Interviewer: What is the target, and what does the starting binder look like?

Designer: The target is a bacterial holo-[acyl-carrier-protein] synthase, the enzyme that loads acyl carrier protein with its phosphopantetheine arm. The binder is a 64-residue minibinder. Every structure and every outcome here comes from a structure prediction model; no assay has measured any of it.

Target sequence: MSSVYGIGVDIEEVQRFEELTGKWGTRFEERMYTKMEIEYCRGKTSPAQHFAARFAAKEAFAKAIGTGWTGAFRWRDVEVRNDDAGKPHFILHNSLEEQFGQLNVHLSLSHTRAYVTAMVVIQNSGE

Starting binder sequence: MTELEKRLERLQARLARLQKENAYWFKRALTNGADEKIYKRVLGETIETADAVDLVKDQIKAAQ

Predicted structure:
Amino acid sequence: MSSVYGIGVDIEEVQRFEELTGKWGTRFEERMYTKMEIEYCRGKTSPAQHFAARFAAKEAFAKAIGTGWTGAFRWRDVEVRNDDAGKPHFILHNSLEEQFGQLNVHLSLSHTRAYVTAMVVIQNSGE
Amino acid sequence: MTELEKRLERLQARLARLQKENAYWFKRALTNGADEKIYKRVLGETIETADAVDLVKDQIKAAQ
């Protein structure tokens, strides 16, 4: 049984995200999200909800590793993808992939109309 | 152009201060839920300031 490396939880208001993305536009989105994430979110009925969910996932990841957004860490280096069944997972890039790519990282998302929450559990790899 | 460069210096100084403050409140919020709201506010200001820095850098490059 692998031990837990870290755990993180984040909750976000969808309305706050509507205000933030409207205020900052494309530059904010490109700082926070990959091109694939932006395309996915913009293809949804409620883009702000999906942008908020990805933000929550990235925050929960930062909490799970315990260091936050320091040094060379970039928000886009923690990418959320959905598989064919719609299940979300992380793809880590650059220095985050180098540091944490060998660990088992789990993501779960839940939402209401007004809120989204993300939970991240990171397990040490094997035995 | 000198004015853009002065603006960039002010924004970079503000960003450096916000990054330190953000790291402080991040650590506090990990163990104290009451500090979560402050952390998120500082995080938002940090992101806004980082975007402003990038915009002014683009403006300086375009003016060359």
């Amino acid at each position: 049984m692998s031990s837990v490396y870290g755990i993180g939880v984040d909750i976000e208001e969808v309305q706050r995200f509507e205000e933030l993305t409207g205020k900052w536009g494309t530059r904010f989105e490109e700082r926070m999200y990959t091109k694939m994430e932006i395309e996915y979110c913009r293809g949804k009925t409620s883009p702000a909800q999906h942008f908020a969910a990805r933000f929550a996932a990235k925050e929960a990841f930062a909490k799970a590793i315990g260091t936050g957004w320091t040094g060379a860490f970039r928000w886009r280096d923690v990418e959320v993808r959905n598989d064919d069944a719609g299940k979300p997972h992380f793809i880590l890039h650059n220095s985050l992939e180098e540091q944490f790519g060998q660990l088992n990282v789990h993501l779960s998302l839940s939402h209401t109309r007004a809120y989204v929450t993300a939970m991240v559990v990171i397990q040490n790899s094997g035995e | 152009m000198t004015e853009l460069e002065k603006r960039l210096e002010r924004l970079q100084a503000r960003l450096a201060r916000l990054q330190k403050e953000n790291a402080y409140w991040f650590k506090r919020a990990l163990t104290n839920g009451a500090d979560e709201k402050i952390y998120k506010r500082v995080l938002g200001e940090t992101i806004e300031t980082a975007d402003a820095v990038d915009l002014v850098k683009d403006q300086i490059k375009a003016a060359q």

Interviewer: How does that starting design sit?

Designer: Two binder helices do the work. On helix 1, F26 lies against the target's A62, K63 and the G66–G68 loop, with L30 beside K63. On helix 2, E36 pairs with K63, K40 with D10 and E12, and Y39 with E59. Further along, L43 meets W75, I47 meets F28 and M32, and E48 pairs with K23. At the far end, D51, D54 and D58 face the target's R27 and R31, and L55 rests on R27.

Interviewer: The first substitution is K40R. What is at stake?

Designer: K40 is on helix 2, forming salt bridges with the target's D10 and E12 and lying along E59. The mutant is far inferior to the parent by the score, and the model finds no trustworthy placement for R40. Since arginine keeps the positive charge, charge alone doesn't explain the loss; the larger side chain may not fit.

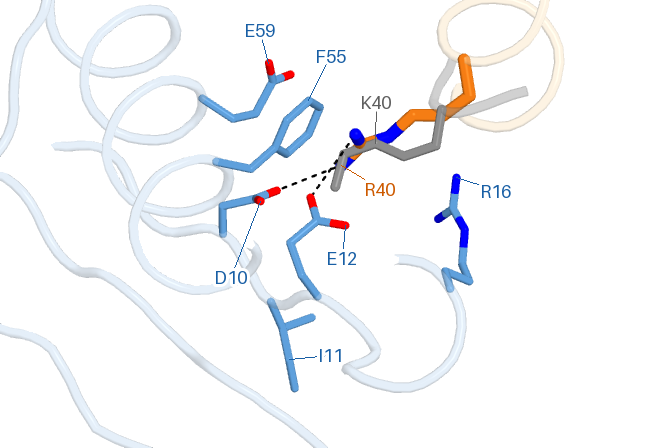
K40R, with the old side chain in gray, the new one in orange and the target's D10, I11, E12, R16, F55 and E59 in blue. These views use one predicted model apiece and draw its polar contacts as dashes; a bond that most other predictions lack is treated as absent in the text.

Interviewer: Next, L30W on helix 1.

Designer: L30 touches only the target's K63. The mutant underperforms the parent in silico, and W30 has no reliable position. Tryptophan's bulk is a plausible culprit, though without a settled pose that stays a guess.

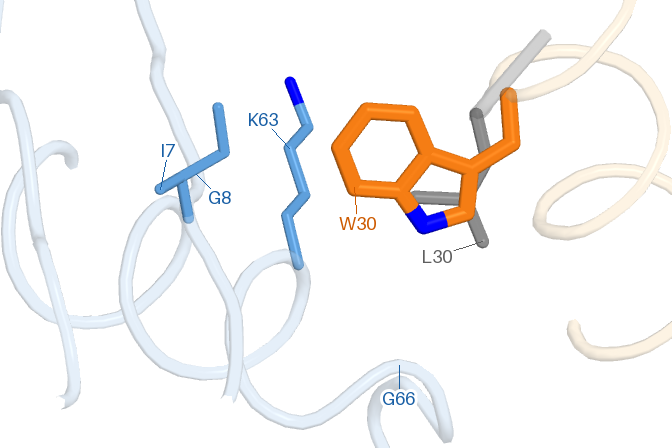
L30W beside the target's I7, G8, K63 and G66.

Interviewer: F26E, also on helix 1?

Designer: F26 covers A62, K63 and the glycine-rich loop at G66, T67 and G68. The calculation strongly disfavors the mutant, with no dependable pose for E26. Glutamate could in principle attract K63, but it gives up the broad aromatic surface, which probably matters more here.

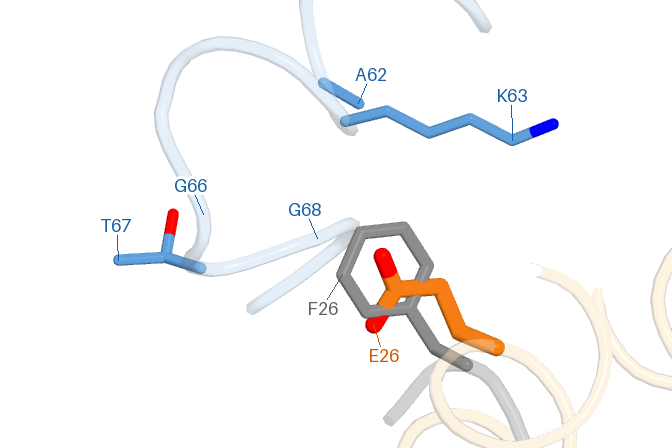
F26E against the target's A62, K63, G66, T67 and G68.

Interviewer: Then E36R, at the start of helix 2.

Designer: E36 has a mixed position: it pairs with the target's K63 but sits near D10, which is also negative. The substitution is predicted to be highly deleterious, and R36 is not placed with confidence. Arginine would suit D10, but it swaps the attraction to K63 for repulsion, a likely reason for the drop.

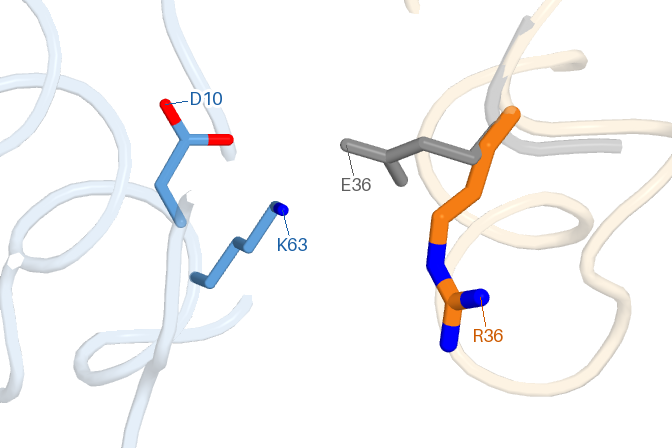
E36R, laid onto the parent's pose, near the target's D10 and K63.

Interviewer: I47V trims a side chain in the middle of helix 2. What happens?

Designer: I47 nestles against the target's F28 and M32. The mutant is inferior by the score, and V47 gets no firm placement. Valine is just as greasy but smaller, so it may fill the space less well.

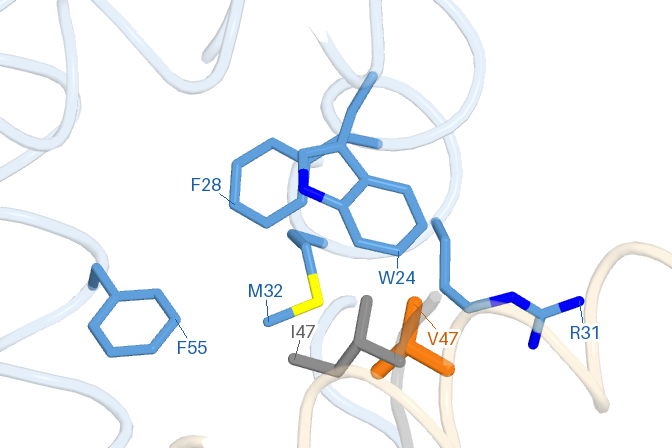
I47V among the target's W24, F28, R31, M32 and F55.

Interviewer: And I47W, at the same position?

Designer: The parent still has I47 on F28 and M32. This mutant is also predicted to diminish binding, again without a credible pose. Taken with I47V, it suggests that isoleucine's size is close to what the site accepts.

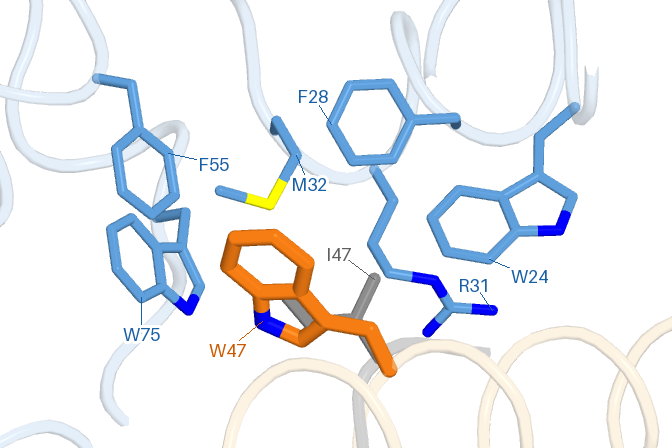
I47W among the target's W24, F28, R31, M32, F55 and W75.

Interviewer: D54N, toward the end of helix 2?

Designer: D54 forms a salt bridge with the target's R31. The mutant falls far behind the parent in the calculation, and N54 has no confident position. Asparagine is similar in size but uncharged, so losing the attraction to R31 is the likely cost.

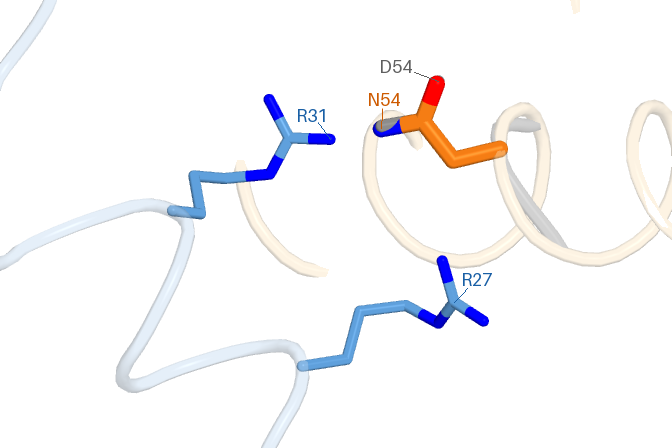
D54N, laid onto the parent's pose, near the target's R27 and R31.

Interviewer: G44W puts the largest side chain where there was none.

Designer: G44 has no lasting contact with the target. The mutant greatly outperforms the parent in silico and becomes the new parent. W44 settles among R16, F17, L20, F28 and F55, while L30 now also reaches G66 and I47 reaches F55. A large aromatic ring probably fills a greasy hollow that glycine left empty.

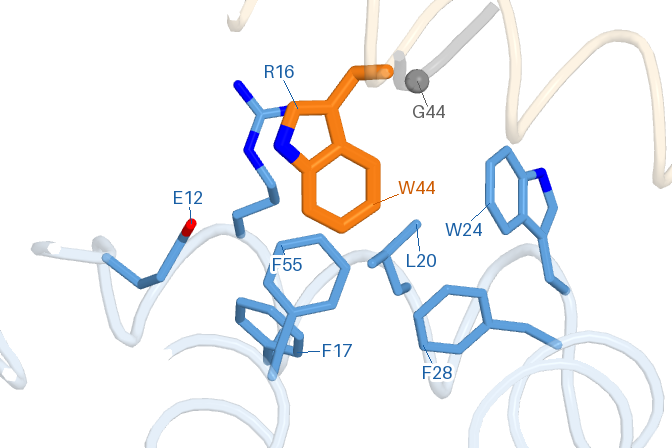
G44W among the target's E12, R16, F17, L20, W24, F28 and F55.

Interviewer: On that W44 parent, N22Q/L43R changes both helices.

Designer: N22 has no steady contact, and L43 lies on the target's F55 and W75. The double mutant is superior by the score, so both substitutions carry forward. Q22 only grazes W69. R43 keeps F55 and W75 and adds salt bridges with E12 and E59. That added charge pairing is the likelier source of the gain, but the two were never separated.

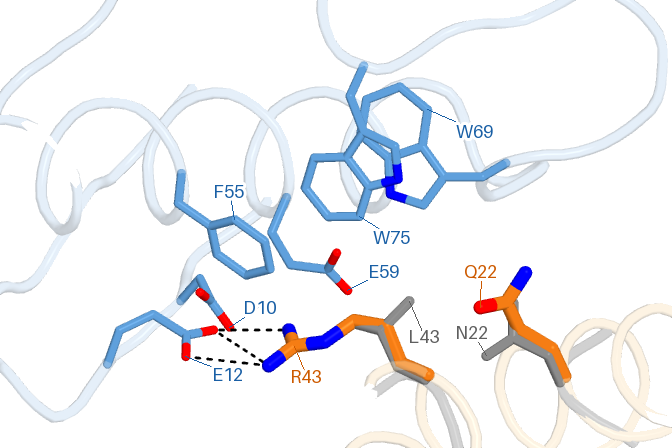
N22Q/L43R near the target's D10, E12, F55, E59, W69 and W75.

Interviewer: F26H/R43H places a histidine on each helix.

Designer: F26 covers A62, K63 and the loop; R43 pairs with E12 and E59. The pair is predicted to be strongly deleterious. H26 keeps only K63 and G68, while H43 keeps W75 and a hydrogen bond to E59 but loses both salt bridges. Both sites lose contact, so the blame can't be divided.

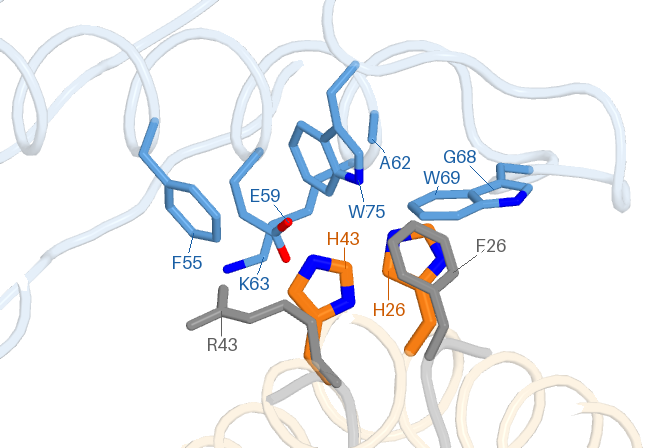
F26H/R43H near the target's F55, E59, A62, K63, G68, W69 and W75.

Interviewer: L30N/Y39F is another pair.

Designer: L30 touches K63 and G66, and Y39 both hydrogen-bonds to E59 and lies against it. The calculation disfavors this mutant by a large margin. N30 has only a faint brush with K63, and F39 stays on E59 without the hydrogen bond. Losing that polar link may hurt, but the pairing leaves the cause open.

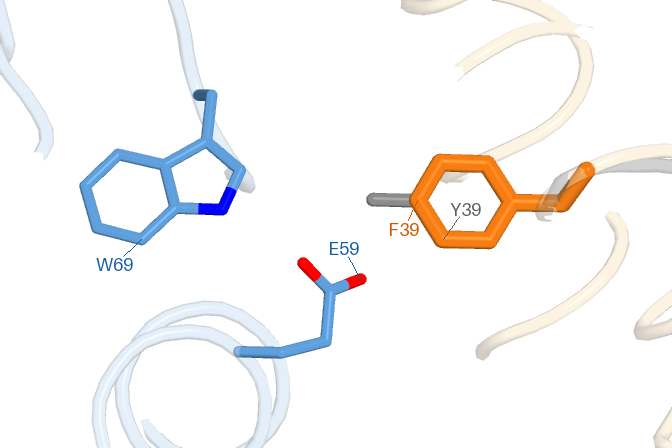
The Y39F part of L30N/Y39F, near the target's E59 and W69.

Interviewer: E36R again, now on the current parent?

Designer: E36 still pairs with K63 and still sits near D10. The mutant is far inferior by the score. This time R36 has a pose, but no steady contact with the target, and K40 loses its salt bridge with D10. Repulsion from K63 again seems a fair explanation.

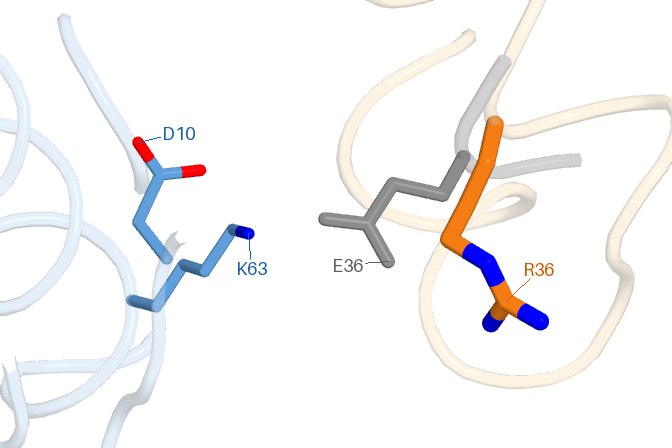
E36R on the newer parent, near the target's D10 and K63.

Interviewer: T31S, on helix 1?

Designer: T31 has no steady contact with the target. The substitution is predicted to be essentially neutral, so the parent stays. S31 touches nothing either, and although D51 loses its packing on R27, the score hardly moves. A small polar swap away from the interface gives little reason for change.

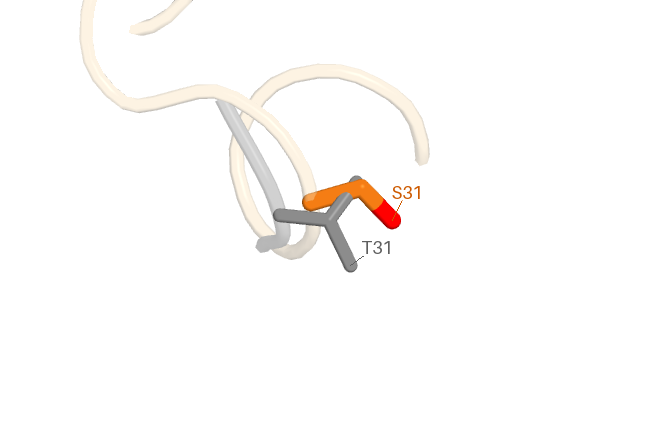
T31S, with no target residue close enough to be drawn.

Interviewer: W44G takes position 44 back to glycine.

Designer: W44 sits on R16, F17, L20 and F55. The mutant underperforms the parent in silico. G44 touches nothing, E48 loses its salt bridge with R16, and D51 pairs with R31 instead of R27. With no side chain, glycine presumably leaves the hollow unfilled.

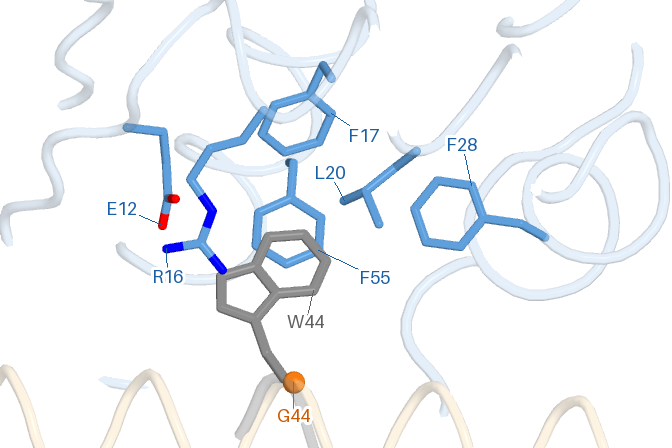
W44G near the target's E12, R16, F17, L20, F28 and F55.

Interviewer: And W44M, a greasy but slimmer choice?

Designer: The parent's W44 has the same four neighbors. Methionine is predicted to diminish binding. M44 reaches L20, W24 and F55 but leaves R16 and F17, and E48 again loses R16. Less surface and no aromatic ring probably make it the poorer filler.

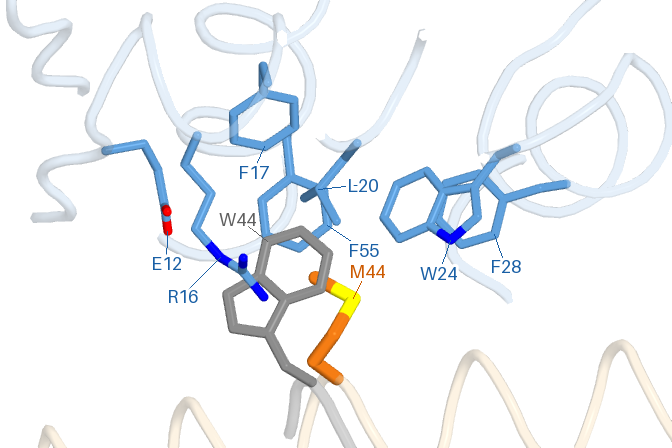
W44M near the target's E12, R16, F17, L20, W24, F28 and F55.

Interviewer: L30Q makes position 30 polar.

Designer: L30 rests on K63 and G66. The mutant scores about level with the parent, which is kept. Q30 just skims those same two residues. The greasy contact at this edge of the interface therefore seems to contribute little.

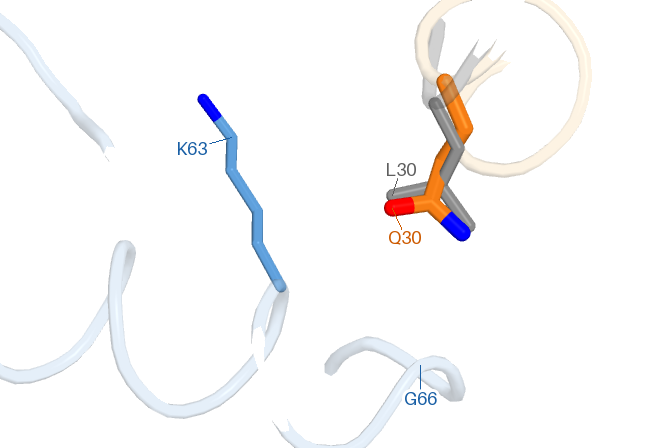
L30Q beside the target's K63 and G66.

Interviewer: A23G/I47A shrinks two side chains.

Designer: A23 only grazes T70, while I47 now covers F28, M32, F55 and W75. The double mutant is inferior by the score. G23 touches nothing, and A47 keeps none of those four neighbors, meeting only W24. The lost greasy surface at 47 is the likelier problem, though A23G was not tested alone.

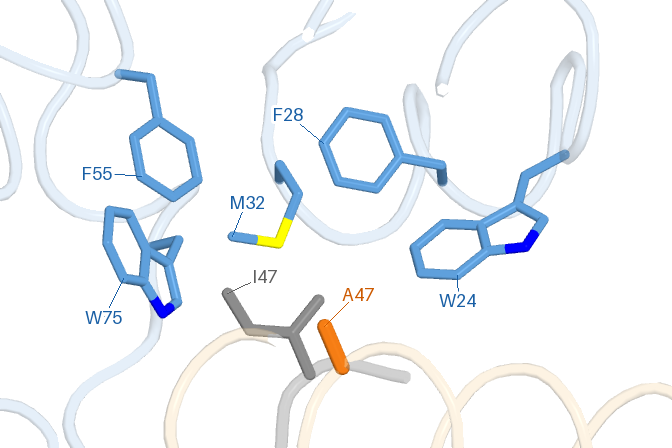
The I47A part of A23G/I47A, near the target's W24, F28, M32, F55 and W75.

Interviewer: F26W keeps an aromatic ring but enlarges it.

Designer: F26 touches A62, K63, G66, T67 and G68. The calculation disfavors the mutant. W26 holds on to all of these except A62, so the contacts explain little; the larger ring may simply fit less well.

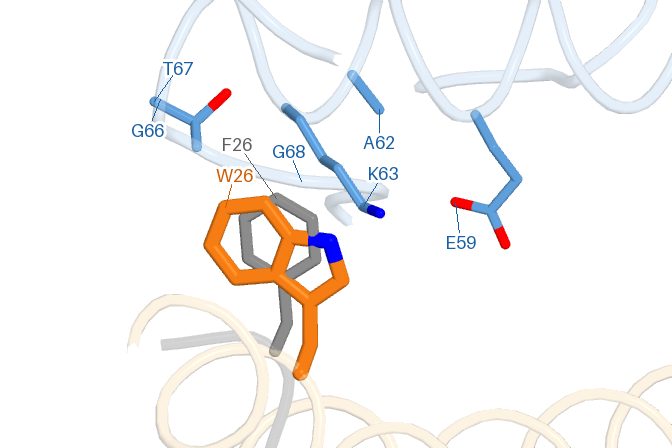
F26W near the target's E59, A62, K63, G66, T67 and G68.

Interviewer: D51L removes a charge facing the target's arginines.

Designer: D51 forms a salt bridge with R27 and lies against R27 and W24. The mutant is predicted to boost binding and becomes the parent. L51 spreads over W24, R27, F28 and R31, and E48 gains contacts with L20, K23 and W24, though A50's backbone loses its hydrogen bond to R31. Greasy contact probably outweighs the lost charge pair here.

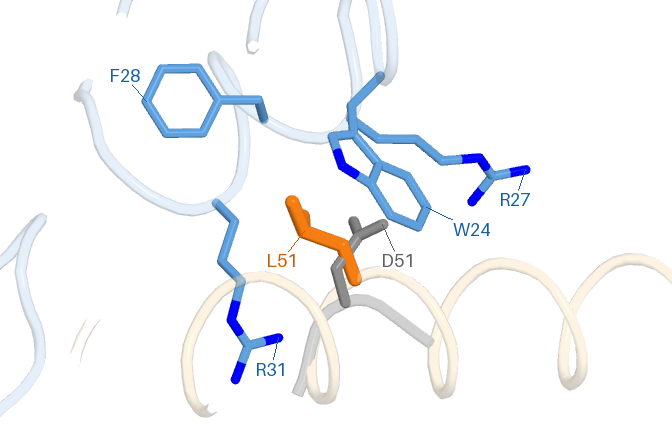
D51L among the target's W24, R27, F28 and R31.

Interviewer: Where does that leave the design?

Designer: The overall best combines G44W, N22Q/L43R and D51L. It is far superior to the starting design by the score, with a confidently predicted interface.

Final binder sequence: MTELEKRLERLQARLARLQKEQAYWFKRALTNGADEKIYKRVRWETIETALAVDLVKDQIKAAQ

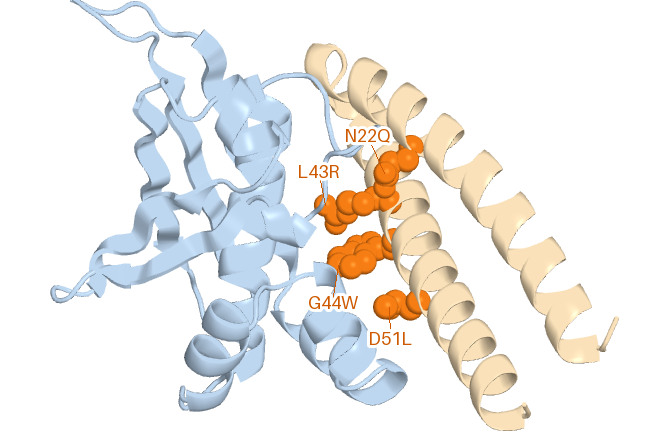
The whole final complex, with the target in pale blue, the binder in pale orange and the changed side chains as orange spheres.

Interviewer: So what does this target want from a binder?

Designer: The predictions favor greasy side chains of the right size along its hydrophobic groove. That means tryptophan at 44, against R16, F17, L20 and F55; isoleucine at 47, since valine and tryptophan both fall short; and leucine at 51, over W24 and F28. Phenylalanine suits 26, by the 66–68 loop, where glutamate and tryptophan do worse.

Around that groove, charges need to match. The acidic D10, E12 and E59 favor lysine at 40, where even arginine fails, and apparently arginine at 43, though that gain arrived together with N22Q. K63 calls for glutamate at 36, and R31 for aspartate at 54. Yet D51L shows that not every acid facing an arginine is worth keeping.

What the predictions advise against is a positive charge at 36, an uncharged stand-in at 54, and an empty or undersized side chain at 44. Position 30 is more forgiving: glutamine is tolerated, but tryptophan is not.